The target is an HNH endonuclease from Archaea.

Target sequence: MSISLKQLEKAIKKSYCRESCHYKFLWDDKSLPDSAGHCRVVSLIVNDYFGGDILYSNVKGNPKWDHYWNRLDNGKEVDFTMDQFPKNVKFVKFKIISRKDVLSSKRTQKGYRILKKRLFKIL

Starting nanobody, numbered sequentially along the chain: QVQLQESGGGLVQAGGSLRLSCAASGSDVSKNDVTWYRQAPGKQREWVATMVGGEVLDYASSVEGRFTLSRDNAKNTVYLQMNSLKPEDTAVYYCNLNVNGEEYWGQGTQVTVSS

The predicted pose of the binder on its target:
């Protein structure tokens, strides 16, 4: 476990695919970046390498749009999937969510396995 | 065994309406993702609209305000109401069901909008 945050981010960006995307229509929407639909899986991978907390929130005014990111043990927040949102986006108050809760969905479990496998081939 | 059957396509004049149906068996539409796509001759498949867990999630900007998703859980069917149809809406419309990451497709239904 000796990679930097920048190295991990670069490798994750090369690993995105349709099969790892949470909602396939996000991948099929050509106006969105490849990171769209990956926040759950990316938060798990960052947690794998760097530990810390997984944070969860919703877009203010649109509660169906979930967002997941990380806070490291030193308090630094890490969000590799923020580029999916407009720059004036606002979120409701976040809460800490466990790995178990993030992984409770079979869809998330499948996307996580797929992205990890692709990431391993790059790293 | 999950199966999908689209219906309701046809020929309609511009400004007209059609309602497409996607009837599913082998899995509940109310618990999964149902997405409409369309594909015109010589063009890439285009996302149209998505319902997640029985609730509308989003529409493509090209159809927003004109197309409406709905469902009938007793019939395990999702509908796409298409109003104010334009010639550029001419395509084969496909229903897609996503069950925990596994996708299933219908055969498609042709919609043709004449000017």
């Amino acid at each position: 476990m000796s990679i930097s945050l920048k190295q991990l981010e670069k490798a994750i960006k090369k690993s995105y695919c349709r099969e790892s995307c949470h909602y396939k229509f996000l991948w099929d929407d050509k106006s969105l970046p490849d990171s769209a639909g990956h926040c759950r899986v990316v938060s798990l991978i960052v947690n794998d390498y760097f530990g810390g907390d997984i944070l969860y929130s919703n877009v203010k005014g649109n509660p169906k749009w979930d967002h997941y990111w990380n806070r490291l043990d030193n308090g630094k927040e890490v969000d590799f999937t923020m580029d999916q949102f407009p720059k004036n986006v606002k979120f409701v108050k976040f809460k800490i969510i466990s790995r178990k809760d993030v992984l409770s969905s079979k869809r998330t479990q499948k996307g996580y396995r797929i992205l990890k496998k692709r990431l391993f081939k790059i790293l | 065994q999950v199966q999908l059957q689209e219906s309701g396509g046809g020929l309609v004049q511009a400004g007209g309406s059609l309602r497409l149906s996607c009837a599913a068996s082998g899995s509940d539409v109310s618990k999964n993702d149902v997405t409409w796509y369309r594909q015109a001759p010589g063009k890439q498949r285009e996302w149209v609209a998505t319902m997640v867990g029985g609730e509308v999630l989003d529409y493509a900007s090209s159809v927003e305000g004109r197309f409406t998703l709905s469902r009938d859980n007793a019939k395990n069917t999702v509908y796409l109401q298409m109003n104010s149809l334009k010639p550029e809406d001419t395509a084969v419309y496909y229903c897609n069901l996503n069950v925990n990451g596994e996708e299933y497709w219908g055969q498609g239904t042709q919609v043709t909008v004449s000017s």

All structures and binding effects described here are computed, not measured.

## Mutant 1: position 103

p.Glu103Met is predicted to leave the nanobody's hold on the target far looser than that of the incumbent, the best design so far. Glu103, in CDR3, forms a salt bridge with target Arg18 and rests against target Lys24. Methionine keeps a long side chain but has no charge to offer these basic residues, and the mutant yields no reliable bound arrangement.

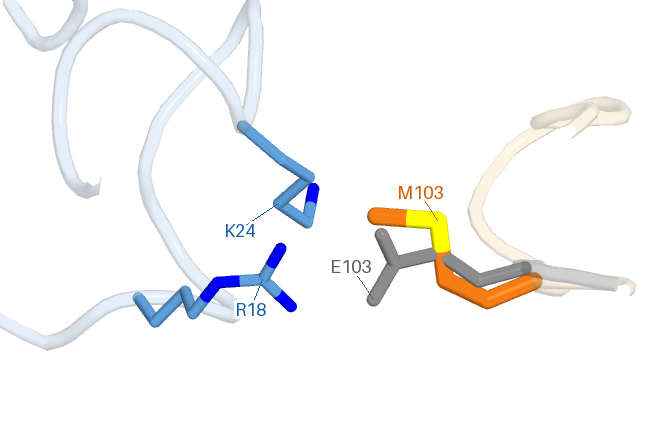
p.Glu103Met is laid onto the earlier design's pose near Arg18 and Lys24, with the old side chain gray, the new one orange and target residues blue. Only one of the repeated predictions is pictured each time, with dashes for its possible hydrogen bonds; the text counts only contacts that most of the models share.

## Mutant 2: positions 56 and 101

What p.Val56Leu + p.Gly101Arg does to predicted binding, relative to the incumbent, is reduce it sharply. Val56 in CDR2 and Gly101 in CDR3 make backbone hydrogen bonds to target Lys64 and Lys110, respectively. The mutant cannot be placed with confidence. Arginine may be unwelcome beside a basic helix, but the two effects are not separated.

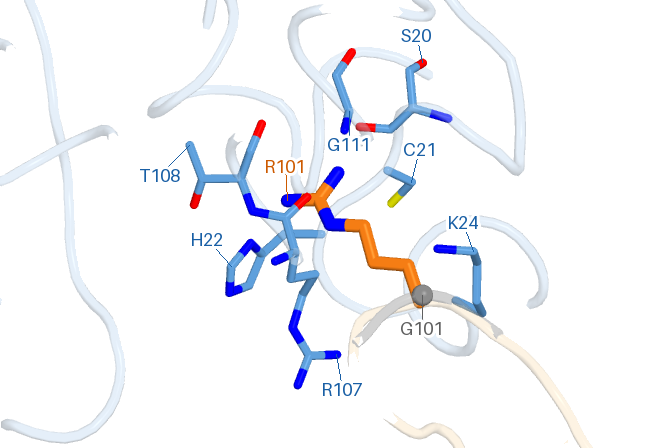
p.Gly101Arg is laid onto the earlier design's pose near target His22, Lys24 and Arg107.

## Mutant 3: position 58

p.Asp58Phe is likely beneficial for binding, relative to the incumbent. In CDR2, Asp58 only grazes target Trp65, whereas phenylalanine lies against target Phe25, Lys64 and Trp65. A ring plausibly suits this aromatic patch better than a carboxylate, even though the binder's Leu57 gives up contact with target Tyr23 and Phe25. The substitution is carried forward.

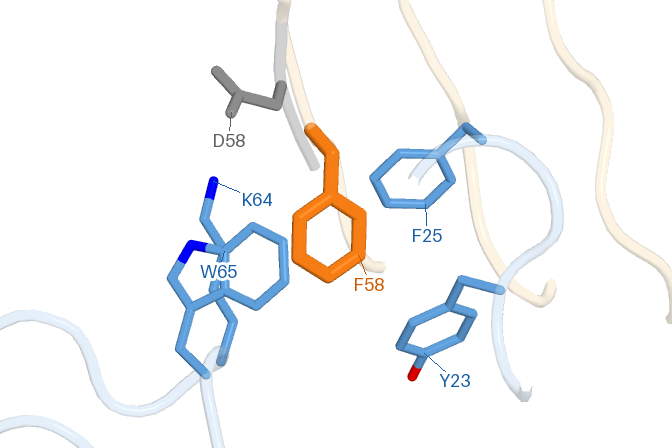
p.Asp58Phe is shown with target Tyr23, Phe25, Lys64 and Trp65.

## Mutant 4: position 100

p.Asn100Ser leaves the modelled grip about as it is in the incumbent. The CDR3 asparagine leans on target Lys106, while serine instead makes a backbone hydrogen bond to target Lys110. One modest contact seems to replace another, and the incumbent stays.

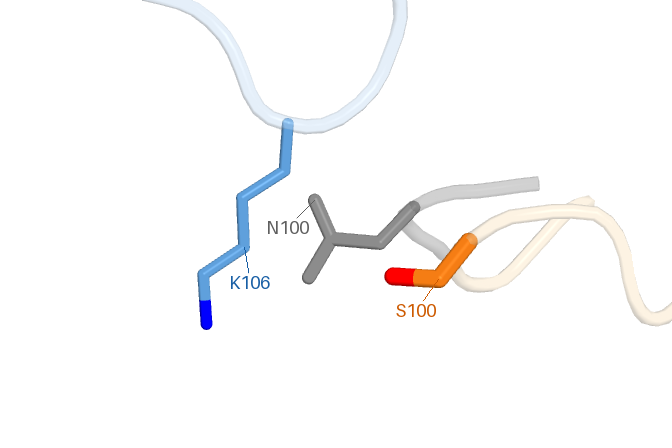
p.Asn100Ser is shown with target Lys106.

## Mutant 5: positions 98 and 100

The effect of p.Asn98Gln + p.Asn100Glu is to improve computed binding over the incumbent. In CDR3, Asn98 hardly reaches target Lys24. Glutamine, one methylene longer, hydrogen-bonds to the target backbone at His22 and Lys24 and lies along Lys24 and Arg107. Glu100 retains the contact with target Lys106 and brings negative charge to a basic region. Either could contribute, and both are carried forward.

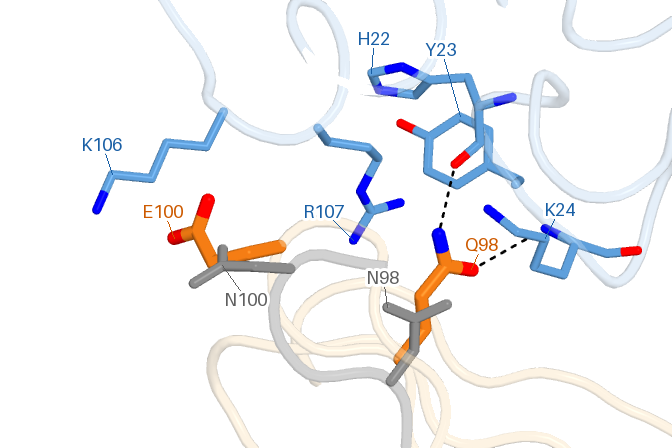
p.Asn98Gln + p.Asn100Glu is shown with target His22, Lys24, Lys106 and Arg107.

## Mutant 6: position 103

p.Glu103Phe is expected to be highly detrimental to binding, compared with the incumbent. The glutamate that pairs with target Arg18 and touches Lys24 is gone, and no dependable complex emerges. Aromatic rings can stack against cations, but here that apparently cannot replace an ion pair.

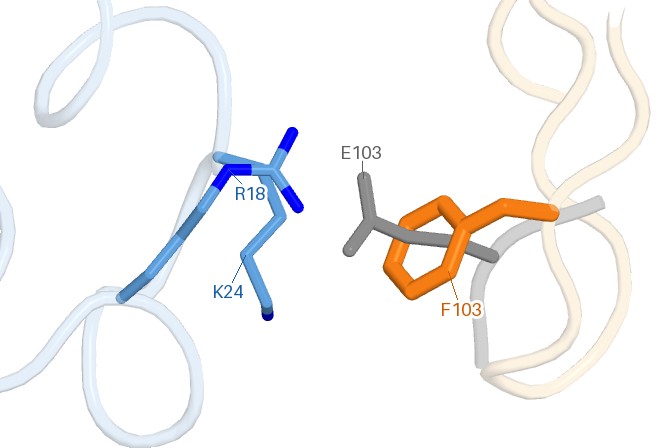
p.Glu103Phe is shown with target Arg18 and Lys24.

## Mutant 7: position 33

p.Asp33Arg makes the predicted hold far looser than the incumbent's. Asp33, in CDR1, sits against target Tyr23 and forms a salt bridge with target Arg107. Reversing the charge would turn that attraction into repulsion, which may explain why the mutant has no convincing bound position.

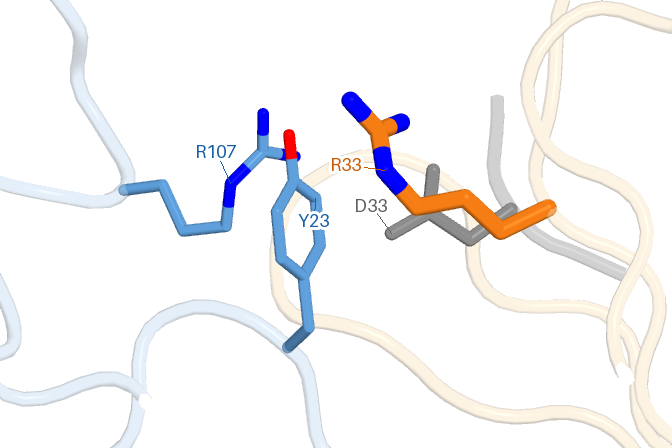
p.Asp33Arg is shown with target Tyr23 and Arg107.

## Mutant 8: positions 33 and 102

What p.Asp33Phe + p.Glu102Tyr does to modelled binding is reduce it greatly from the incumbent's level. The binder's Phe33 touches target Tyr23 and Arg107 but cannot form a salt bridge. In CDR3, Tyr102 only brushes target Lys110, with which glutamate pairs. Charge complementarity is lost at both sites, so this mutant alone cannot apportion the damage.

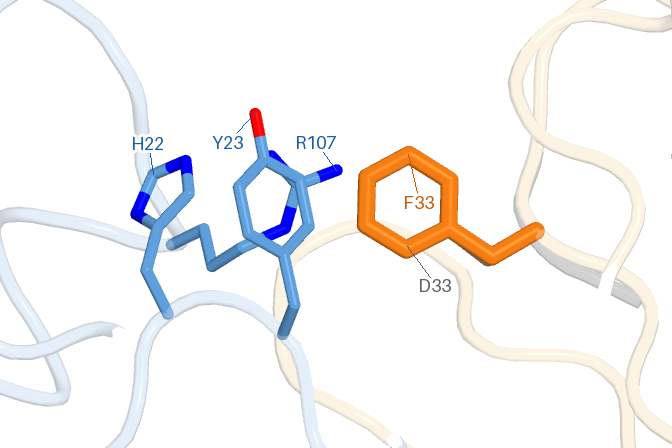
The p.Asp33Phe substitution is shown with target His22, Tyr23 and Arg107.

## Mutant 9: position 33

p.Asp33Phe alone is likely very detrimental to binding, relative to the incumbent. Again the ring meets target Tyr23 and Arg107 without the salt bridge, and again the binder's Val52 loses Tyr23 and its Gln98 loses Arg107. This substitution therefore suffices for a large predicted loss, leaving the cost of Tyr102 unknown.

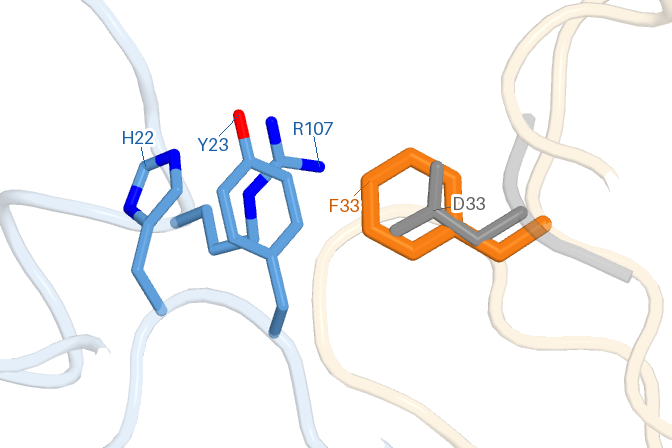
p.Asp33Phe is shown with target His22, Tyr23 and Arg107.

## Mutant 10: position 58

p.Phe58Gly loosens the computed hold relative to the incumbent. The binder's ring rests on target Phe25, while glycine keeps no lasting contact with the target. The binder's Leu57 regains Phe25 and its framework Gln44 hydrogen-bonds to target Lys30, but other contacts lapse. The benefit of Phe58 thus seems to come from the ring itself, beyond the removal of aspartate.

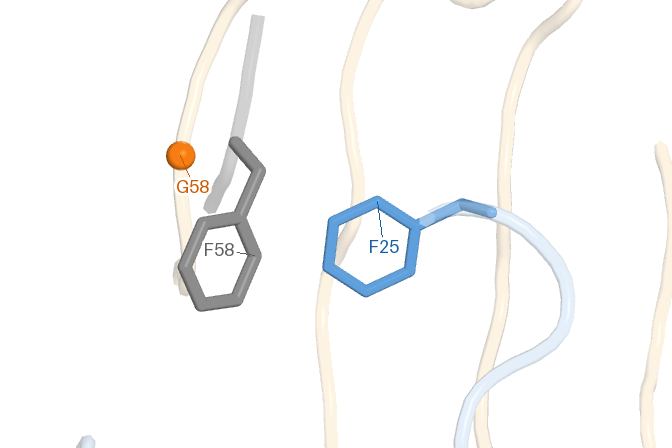
p.Phe58Gly is shown with target Phe25.

## Mutant 11: position 101

The predicted effect of p.Gly101Val is to improve binding over the incumbent. In the incumbent's CDR3, Gly101 only skims target Lys24, Arg107 and Lys110. Valine settles against target Lys106 and Lys110, probably using the hydrocarbon stems of these lysines as a nonpolar surface. The binder also gains a salt bridge from Glu55 to target Lys64 and a backbone hydrogen bond from Glu100 to target Arg107, while losing the one salt bridge made by Glu102, to target Lys110. Val101 is carried forward.

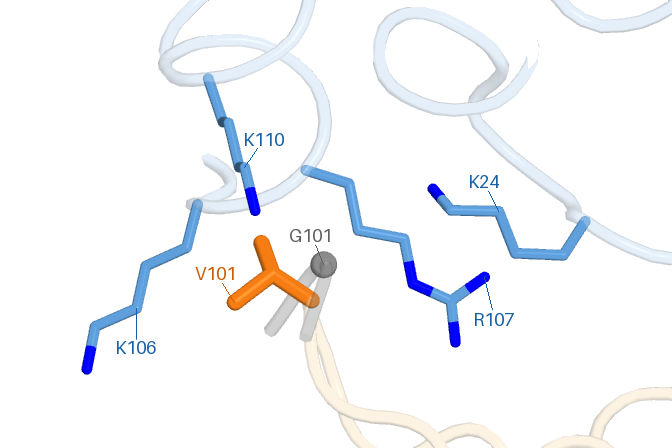
p.Gly101Val is shown with target Lys24, Lys106, Arg107 and Lys110.

## Mutant 12: position 103

p.Glu103Gln is probably detrimental to binding, relative to the incumbent. Glutamine has nearly the shape of glutamate but no charge, and it makes only glancing contact with target Arg18 and Lys24. The binder's Gln98 also loses its hydrogen bonds to the target backbone. So conservative a change points to the charge itself as important.

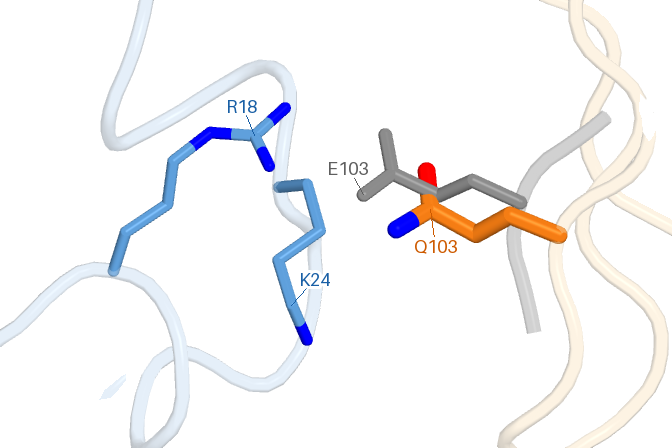
p.Glu103Gln is shown with target Arg18 and Lys24.

## Mutant 13: positions 35 and 50

p.Thr35Ser + p.Thr50Val leaves the predicted hold essentially where the incumbent has it. In CDR1, Ser35 stays at the fringe of target Phe25, as threonine does. In CDR2, Val50 is similar in shape to threonine and rests on the same ring. Neither contact changes much, and neither substitution is kept.

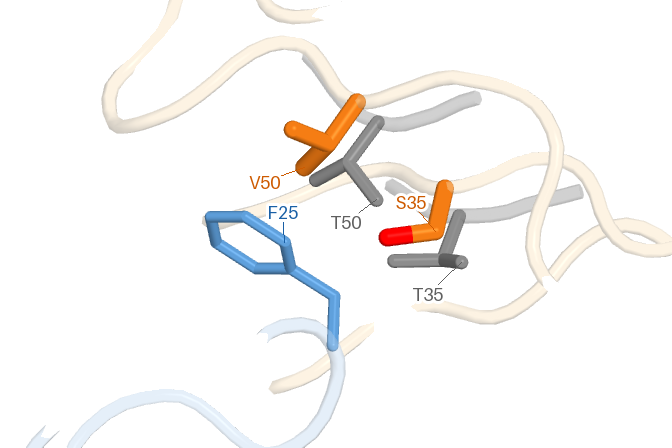
p.Thr35Ser + p.Thr50Val is shown with target Phe25.

## Mutant 14: positions 33 and 35

What p.Asp33Lys + p.Thr35Trp does to expected binding is cut it far below the incumbent's. No trustworthy complex results. Lysine puts a positive charge where the binder's aspartate pairs with target Arg107, and tryptophan may crowd target Phe25, which threonine only just reaches. The charge reversal fits the earlier results at position 33, but tryptophan's share is unknown.

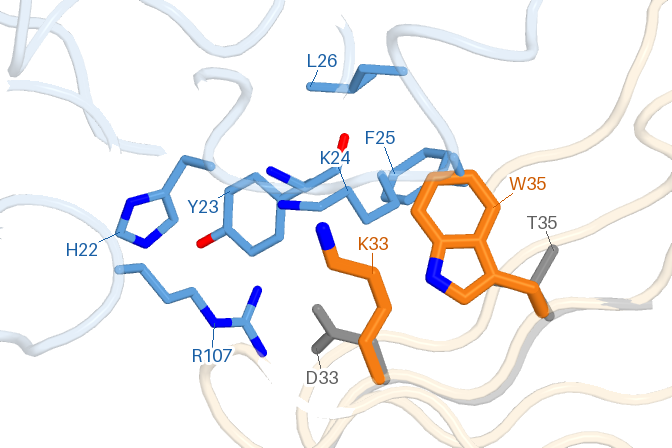
p.Asp33Lys + p.Thr35Trp is laid onto the earlier design's pose near target Tyr23, Phe25 and Arg107.

## Mutant 15: position 98

p.Gln98Asp is likely detrimental to binding, compared with the incumbent. Aspartate gains a salt bridge with target Lys24 but gives up glutamine's hydrogen bonds to the target backbone at His22 and Lys24, along with its contact with Arg107. Reach and an amide that can donate hydrogen bonds appear to matter more here than an extra ion pair.

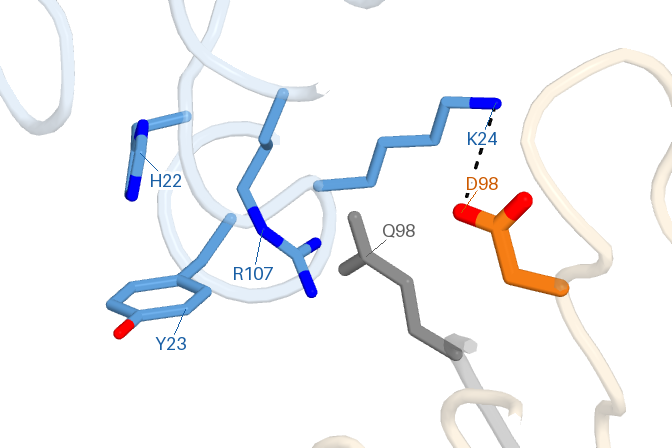
p.Gln98Asp is shown with target His22, Tyr23, Lys24 and Arg107.

## Mutant 16: positions 33 and 52

p.Asp33Asn + p.Val52Ala leaves the modelled hold much looser than the incumbent's. The binder's Asn33 has no salt bridge to target Arg107 and only grazes Tyr23 and Phe25. In CDR2, Ala52 keeps target Phe25 but loses valine's contact with Tyr23. The missing charge is a plausible cause, although the smaller side chain at 52 may contribute.

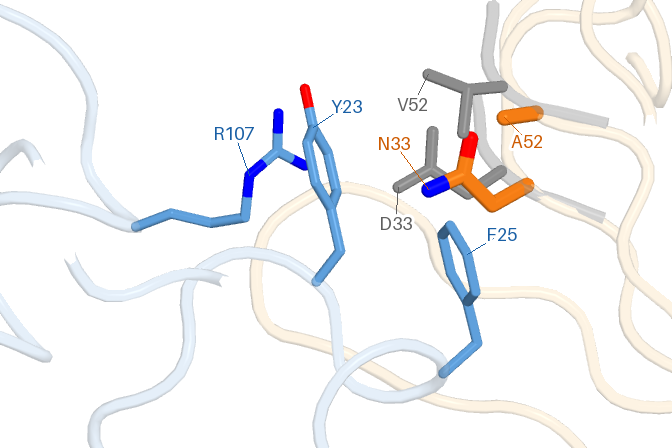
p.Asp33Asn + p.Val52Ala is shown with target Tyr23, Phe25 and Arg107.

## Mutant 17: positions 50 and 103

The effect of p.Thr50Tyr + p.Glu103Trp is to reduce computed binding severely, relative to the incumbent. The bound arrangement becomes uncertain. Tryptophan removes the binder's salt bridge to target Arg18, and tyrosine may be too large for threonine's place against target Phe25. Other replacements of Glu103 are harmful on their own, so Tyr50 cannot be judged from this pair.

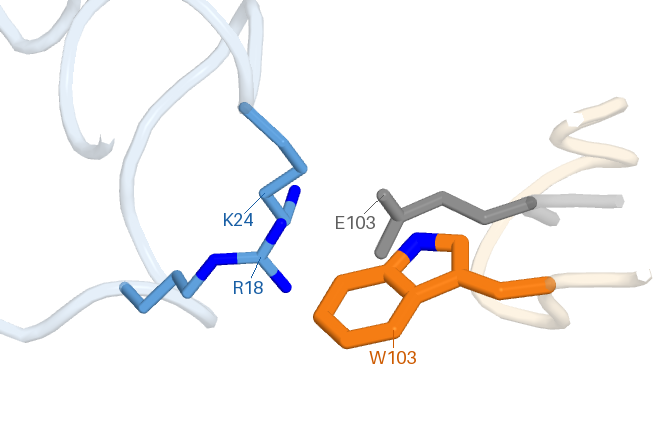
The p.Glu103Trp substitution is shown with target Arg18 and Lys24.

## Mutant 18: positions 35 and 53

p.Thr35Ser + p.Gly53Leu is likely beneficial for binding, relative to the incumbent. In CDR2, Gly53 has no persistent partner, whereas leucine lies against target Lys64. The binder's Val56 also gains Lys64, while its Val52 loses target Tyr23. Ser35 remains marginal to target Phe25, so the added nonpolar contact is the more plausible explanation, though leucine is not tested alone. Both substitutions are carried forward.

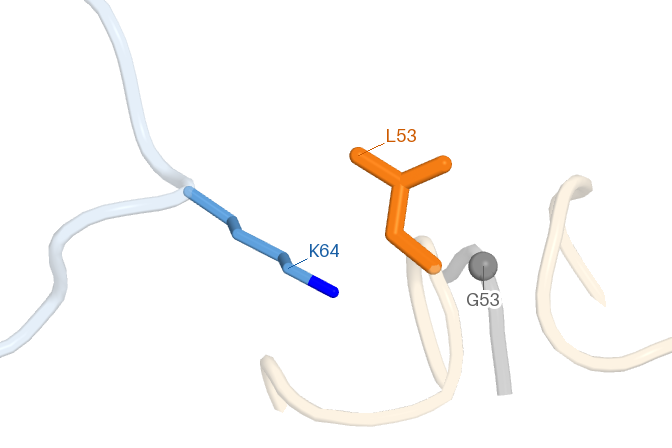
The p.Gly53Leu substitution is shown with target Lys64.

## Mutant 19: positions 55 and 56

p.Glu55Met + p.Val56Ile makes the predicted hold looser than the incumbent's. In CDR2, Met55 still touches target Lys64 but cannot form glutamate's salt bridge. Ile56 keeps Lys64 yet loses target Trp65, as does the binder's Val52. Either the lost charge or the disturbed aromatic contacts could be responsible, and the incumbent stays.

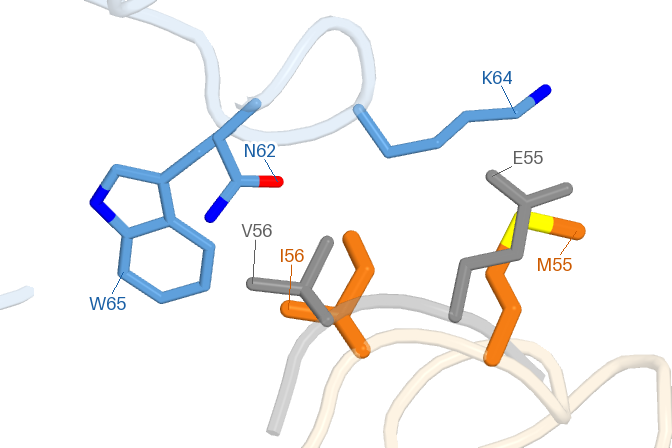
p.Glu55Met + p.Val56Ile is shown with target Asn62, Lys64 and Trp65.

## What the target asks of a binder

The best design overall is mutant 18, which carries p.Thr35Ser + p.Gly53Leu + p.Asp58Phe + p.Asn98Gln + p.Asn100Glu + p.Gly101Val. It is predicted to bind far better than the starting nanobody, with a confidently modelled interface.

Final sequence: QVQLQESGGGLVQAGGSLRLSCAASGSDVSKNDVSWYRQAPGKQREWVATMVLGEVLFYASSVEGRFTLSRDNAKNTVYLQMNSLKPEDTAVYYCNLQVEVEEYWGQGTQVTVSS

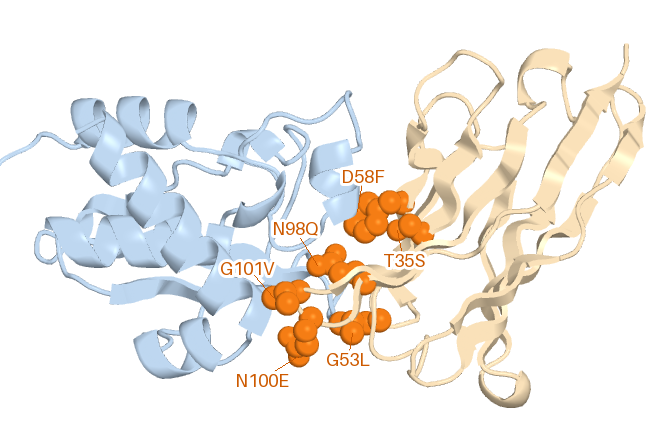
The whole final complex is shown with the target pale blue, the binder pale orange and the side chains that differ from the start as orange spheres.

Above all, the predictions favor acidic side chains at binder positions 33 and 103, where aspartate pairs with target Arg107 and glutamate with target Arg18. Every mutant that replaces either fares worse. Binder position 98 favors glutamine, which reaches the target backbone at His22 and Lys24.

Around these polar anchors, the predictions favor nonpolar contact. The binder's Phe58 meets target Phe25 and Trp65, supported by small side chains at 50, 52 and 56. Its framework Trp47 also lies on Phe25, and its Tyr37 hydrogen-bonds to target Asp28. Target lysines offer useful surfaces too: the binder's Val101 rests on Lys106 and Lys110, and its Leu53 on Lys64, where Glu55 supplies an opposite charge. Binder positions 35, 50 and 100 appear to tolerate conservative changes.

The changes to avoid, by these predictions, are neutralizing either acidic anchor, reversing the charge at 33, shortening Gln98 to aspartate and removing the ring at 58. Arginine at 101 and large aromatics at 35 or 50 remain suspect, having been tried only in company. Added bulk looks most promising where it gives a weakly engaged position a contact while leaving the anchors intact.